Substitutions in an antibody Fv against a clostridial HPr protein

The target is an HPr family phosphocarrier protein from Clostridia.

Target sequence: MVTEKFTVKNEQGLHMRPAGVLSKAAAKYPCEVKLNVGDKQINAKSIMMIIGGCIKCGMEVEVVCNGEQETECLAELKELFLSGFGE

Starting Fv, numbered sequentially along each chain: VH: QVQLVQSGAEVKKPGSSVKVSCKASGYTFNDYVMHWVRQAPGQGLEWIGWIAPVYGVAEYNEKFKGKATITADESTNTAYMELSSLRSEDTAVYYCARMDLPGYLAYWGQGTLVTVSS VL: DIQMTQSPSTLSASVGDRVTITCRSSQSLSYFLDDNVLEWYQQKPGKAPKLLIYKASTLQSGVPARFSGSGSGTEFTLTISSLQPDDFATYYCFQDYRYPYTFGQGTKVEVK

All structures and binding effects described here come from computation, not from measurement.

Carrying heavy W50F + light F32L, the complex with the target appears more stable than the starting design. Heavy Trp50, in CDR-H2, rests against target Ile51, and the smaller Phe keeps that contact while reaching target Cys54, plausibly a better fit to this nonpolar patch. In CDR-L1, light Phe32 meets target Val21, whereas Leu only grazes target Phe85. Elsewhere, heavy Tyr32 gains target Met48 and light Asp96 gains target Met16, while light Tyr31 leaves target Pro18. Neither substitution can be credited alone. Both go into the template, the best design so far, on which further mutants are built.

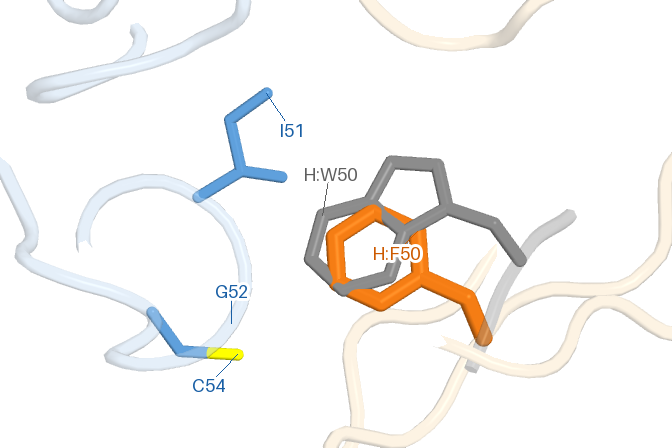
Heavy W50F, with the old side chain in gray, the new one in orange, and target Ile51, Gly52 and Cys54 in blue. These views use one predicted model apiece and draw its polar contacts as dashes; the text follows the consensus of the predictions, so the two can differ.

In silico, heavy M99E + light Y97W should lower affinity for the target. Heavy Met99, in CDR-H3, touches target Met16 and Met48, but Glu retains only Met16. In CDR-L3, light Tyr97 lies against target Arg17 and makes a backbone hydrogen bond to target His15; Trp trades both for contact with target Glu87. A carboxylate is probably poorly accommodated beside nonpolar methionines, although the lost hydrogen bond may also matter. The template stays as it is.

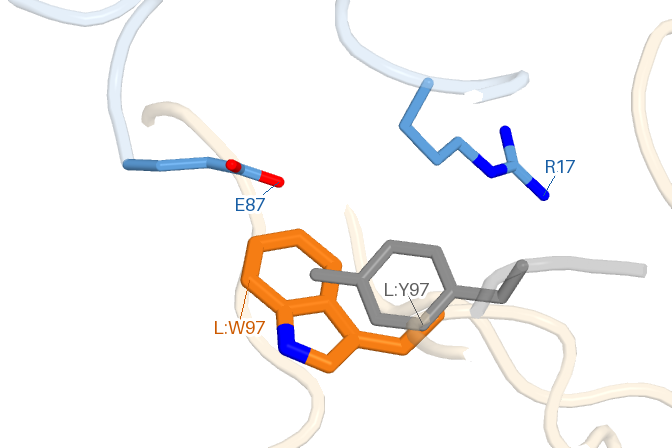
Light Y97W with target Arg17 and Glu87.

The predicted interaction between the target and the heavy G103Y + light Y101L mutant is essentially unaffected. Heavy Gly103, in CDR-H3, hardly reaches target Met16, while Tyr spreads across target Met16, Arg17, Gly20 and Ile47. Light position 101, in CDR-L3, only brushes target Met16 as either Tyr or Leu. Losses elsewhere may offset the added surface, as heavy Val33 leaves target Met48 and light Tyr99 loses its packing against target Gln12. Neither substitution is kept.

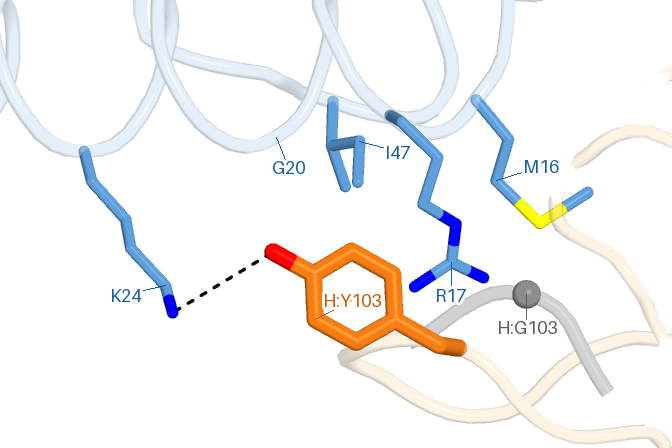
Heavy G103Y with target Met16, Arg17, Gly20, Lys24 and Ile47.

In terms of predicted binding, heavy E59T + light Y99R makes the binder far inferior to the template. Heavy Glu59, in CDR-H2, forms a salt bridge with target Lys56, which the short, neutral Thr cannot replace. Light Tyr99, in CDR-L3, lies against target Gln12 and His15. Arg preserves the backbone hydrogen bond to Gln12 and adds a bond to the backbone of target Ile51, but loses the ring's packing. Either loss could account for the drop, and the template is retained.

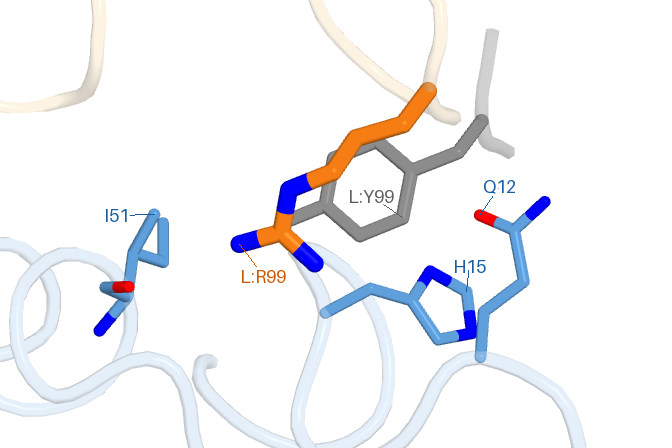
Light Y99R with target Gln12, His15 and Ile51.

With light L33M + light Y97W, the complex appears about as stable as the template's. Light position 33, in CDR-L1, has no lasting target contact as Leu or Met. This time light Trp97 preserves the backbone hydrogen bond to target His15 and the contact with Arg17, and also reaches target Met16. Trp can evidently be tolerated here, which casts suspicion on heavy M99E in the earlier pairing without isolating it. The template is unchanged.

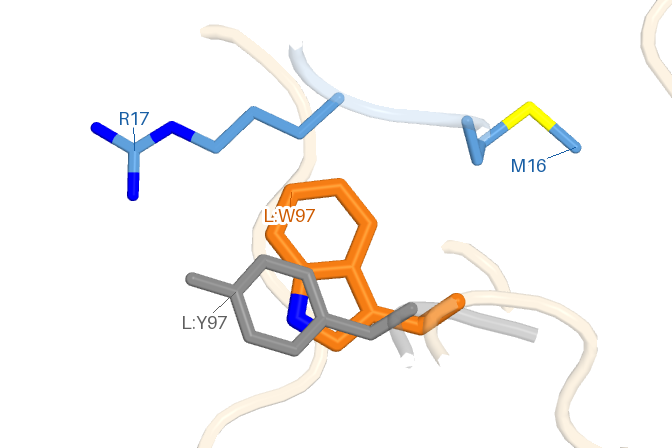
Light Y97W with target Met16 and Arg17.

In silico, heavy F50P + light Y101R should sharply lower affinity for the target. In the template, heavy Phe50 covers target Ile51 and Cys54, and light Tyr101 skims target Met16. The mutant cannot be placed reliably on the target, so there are no new contacts to explain the result. Pro removes an aromatic surface and may distort the backbone, while Arg may bring an unpaired charge near the methionine. Both are discarded.

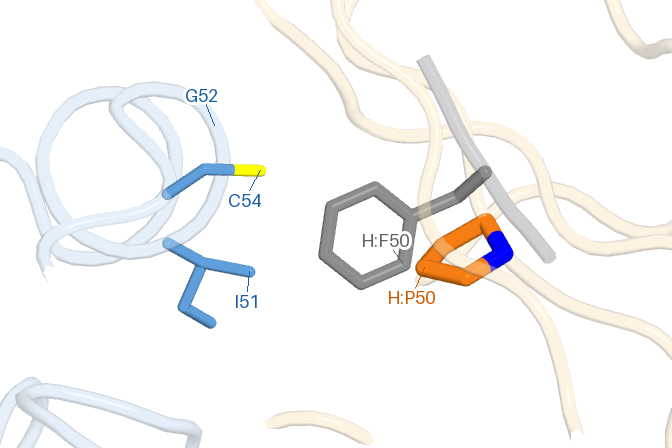
Heavy F50P with target Ile51, Gly52 and Cys54.

The modelled interaction between the target and the light V37W + light Y99R mutant suffers greatly. Light Val37, in CDR-L1, touches target Arg17, whereas the bulky Trp meets target Met16. Light Arg99 loses the tyrosine's backbone hydrogen bond to target Gln12 and makes only glancing contact with target Gln12, His15, Ile51 and Cys54. Y99R now features in two large losses with different partners, suggesting that the aromatic ring matters. The template stands.

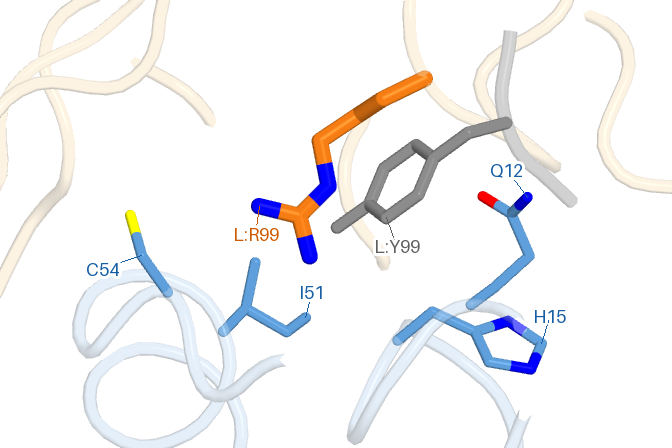
Light Y99R with target Gln12, His15, Ile51 and Cys54.

For binding the target, heavy D31E + light Y31V is expected to leave the binder on par with the template. Heavy position 31, in CDR-H1, sits at the fringe of target Met48 and Met49 with either acidic side chain. Light Tyr31, in CDR-L1, contacts target Arg17 and Val21 and hydrogen-bonds to the backbone of target Phe85. Val keeps only Arg17, so the other contacts seem to contribute little. Neither substitution is adopted.

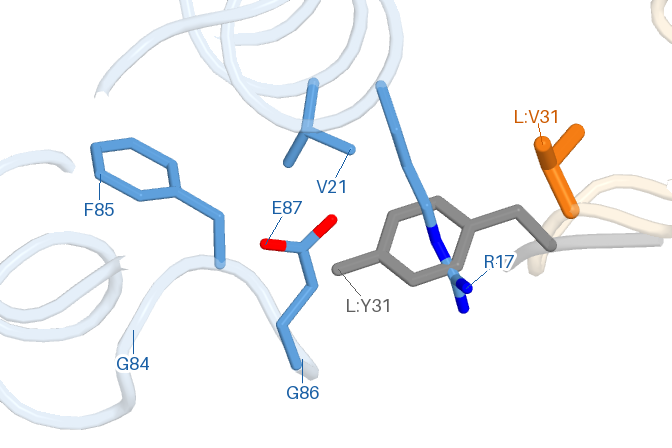
Light Y31V with target Arg17, Val21 and the stretch from Gly84 to Glu87.

Carrying heavy Y55W + light D96N, the complex appears more stable than the template's. Heavy Trp55, in CDR-H2, covers the same target residues as Tyr (Lys40, Ile42, Met49, Gly52 and Gly53) with a broader ring. In CDR-L3, light Asn96 keeps the aspartate's contact with target Met16 and adds backbone and side-chain hydrogen bonds to target Arg17, although heavy Leu101 slips off target Met48. The larger ring, the new bonds or both may be responsible. This mutant becomes the template.

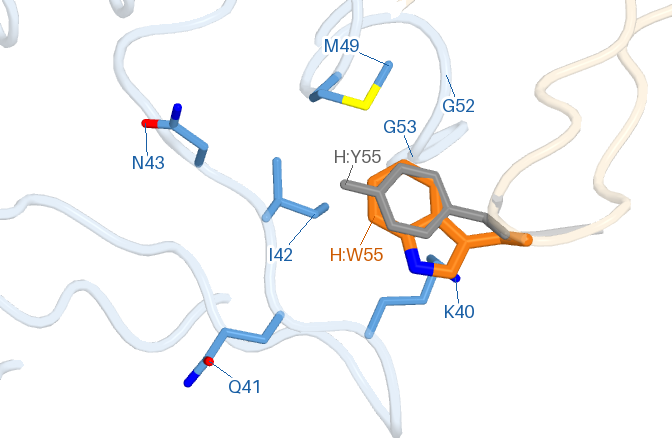
Heavy Y55W with target Lys40 through Asn43, Met49, Gly52 and Gly53.

By computation, heavy W55S + light Y99N should greatly reduce affinity for the target. Of the patch under heavy Trp55, the small Ser reaches only target Gly52. Light Asn99 keeps the backbone hydrogen bond to target Gln12 but gives up the tyrosine's packing against Gln12 and His15. Heavy Phe50 also loses target Cys54, and heavy Tyr32 loses target Met48. Small polar side chains probably cannot replace the surface these rings bury, and the template is kept.

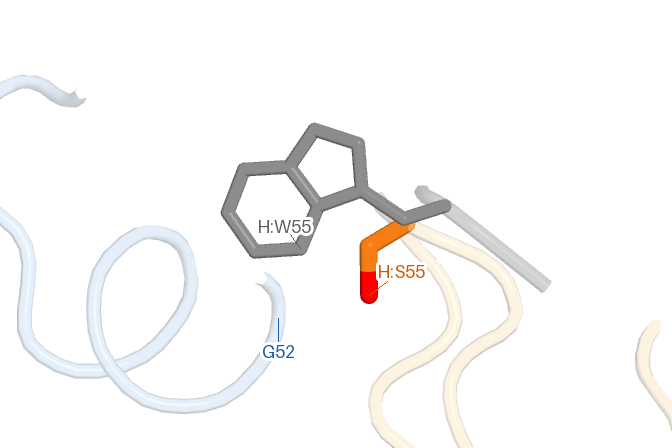
Heavy W55S with target Gly52, the old binder laid onto the new pose.

The predicted interaction between the target and the heavy V33I + light Y97S mutant benefits. Heavy Val33, in CDR-H1, only skirts target Met48 and Gly52; Ile, one carbon larger, settles against both and against target Ile51, plausibly filling a nonpolar gap. Light Tyr97 in this template simply leans on target Arg17, whereas Ser restores the backbone hydrogen bond to target His15. The gain comes despite heavy Met99 leaving target Met16 and light Asn96 losing its backbone bond to target Arg17. Both substitutions enter the template, their separate contributions unknown.

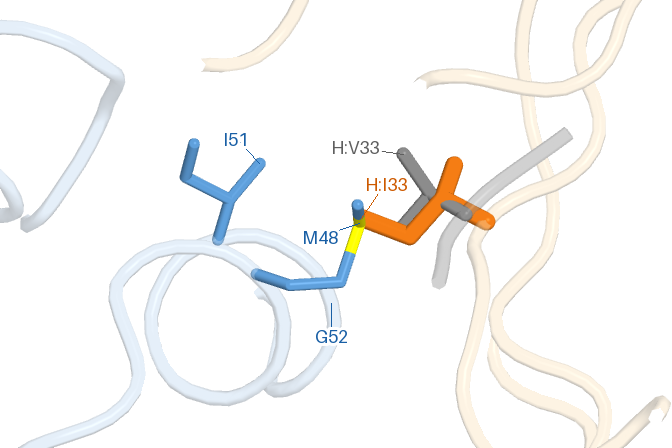
Heavy V33I with target Met48, Ile51 and Gly52.

In terms of modelled binding, light D35S + light R98P makes the binder much inferior to the template. Light position 35, in CDR-L1, holds no persistent target contact before or after. Light Arg98, in CDR-L3, forms a salt bridge with target Glu11 and touches target Gln12, and Pro keeps only the latter. Beside it, light Ser97 rearranges its hydrogen bonds and light Tyr99 loses its packing against target Gln12. The missing charge pair and a reshaped loop are likely causes. The mutant is set aside.

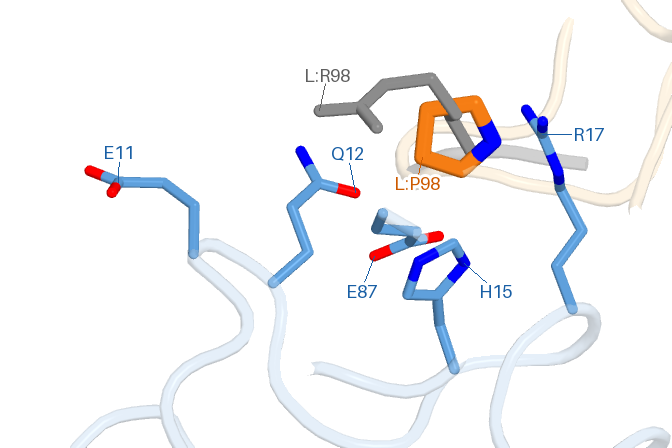
Light R98P with target Glu11, Gln12, His15, Arg17 and Glu87.

With heavy W55Y + light R98H, the complex appears less stable than the template's. Returning heavy position 55 to Tyr leaves the same target residues in contact with a smaller ring. Light His98 touches target Gln12, His15 and Arg17 but, being shorter than Arg and mostly uncharged, makes no salt bridge with target Glu11. That loss is the clearest explanation, though the smaller ring may contribute. The template is unchanged.

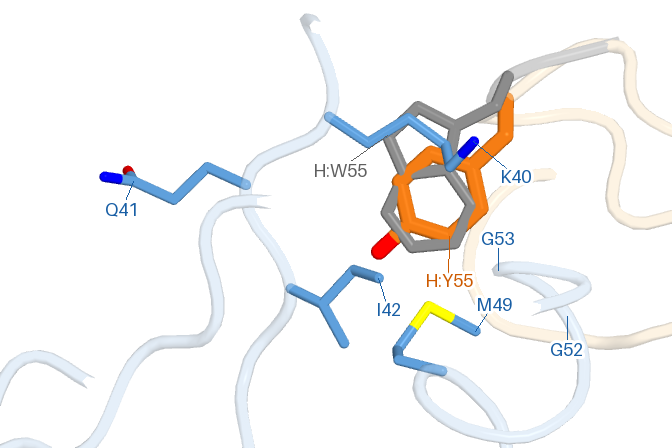
Heavy W55Y with target Lys40, Gln41, Ile42, Met49, Gly52 and Gly53.

In silico, heavy A52V + light R98H should lower affinity for the target by a wide margin. Light His98 again forfeits the salt bridge with target Glu11. Heavy position 52, in CDR-H2, meets target Gly52 as Ala or Val, but in the mutant heavy Ile33 loses that glycine and heavy Trp55 loses both it and target Gly53. The branched Val may wedge its neighbours away from a closely fitting surface. Neither substitution is carried forward.

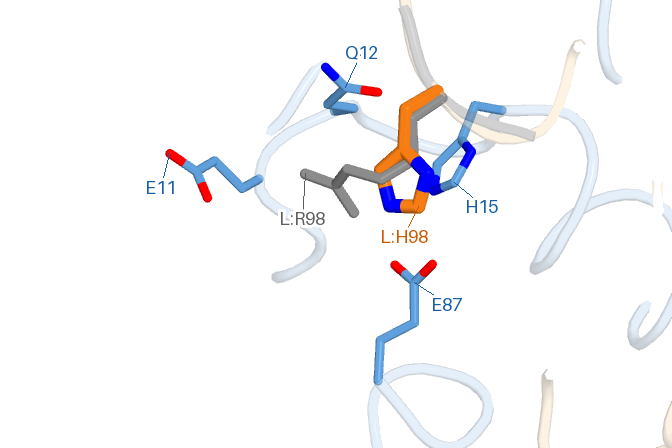
Light R98H with target Glu11, Gln12, His15 and Glu87.

The computed interaction between the target and the light Y31R + light L33D mutant is about the same as the template's. Light Tyr31 rests on target Arg17, while Arg finds no stable contact. Light Asp33 just reaches target Lys24, where Leu had no regular partner. This part of CDR-L1 again seems tolerant of change, and the template stays.

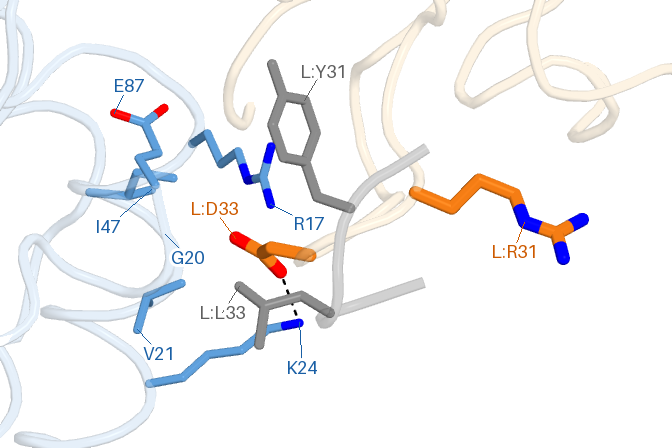
Light Y31R + light L33D with target Arg17, Gly20, Val21, Lys24, Ile47 and Glu87.

The best design overall combines heavy V33I + W50F + Y55W with light F32L + D96N + Y97S. It is predicted to bind far better than the starting design, with a confidently modelled interface.

Final Fv: VH: QVQLVQSGAEVKKPGSSVKVSCKASGYTFNDYIMHWVRQAPGQGLEWIGFIAPVWGVAEYNEKFKGKATITADESTNTAYMELSSLRSEDTAVYYCARMDLPGYLAYWGQGTLVTVSS VL: DIQMTQSPSTLSASVGDRVTITCRSSQSLSYLLDDNVLEWYQQKPGKAPKLLIYKASTLQSGVPARFSGSGSGTEFTLTISSLQPDDFATYYCFQNSRYPYTFGQGTKVEVK

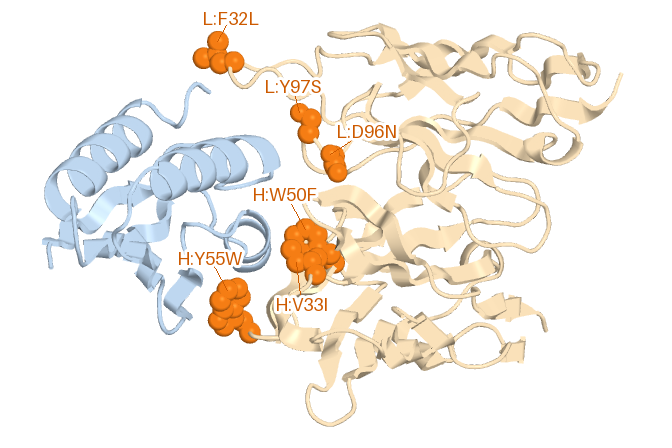
The final complex, with the target in pale blue, the binder in pale orange and the side chains that differ from the start as orange spheres.

The predictions favor a snug, nonpolar heavy-chain surface over target Met48 through Cys54: Ile at heavy 33, Phe at heavy 50, a broad aromatic ring at heavy 55 and a small Ala at heavy 52, with heavy Tyr32, Met99 and Leu101 around target Met48. They also favor two salt bridges, heavy Glu59 to target Lys56 and light Arg98 to target Glu11. Along the target's Gln12 and His15 loop, they favor backbone hydrogen bonds from light Ser97 and Tyr99, together with the ring of light Tyr99. Light Leu32 and Asn96 arrive in improved mutants but have no firm contacts in the final model, and light positions 31 and 33 seem permissive.

Because the substitutions come in pairs, each preference is an inference. On that basis, the predictions argue against breaking either salt bridge, replacing the rings at heavy 55 or light 99 with small polar or charged side chains, adding bulk at heavy 52, placing charge beside the target's methionines, and putting proline at heavy 50 or light 98.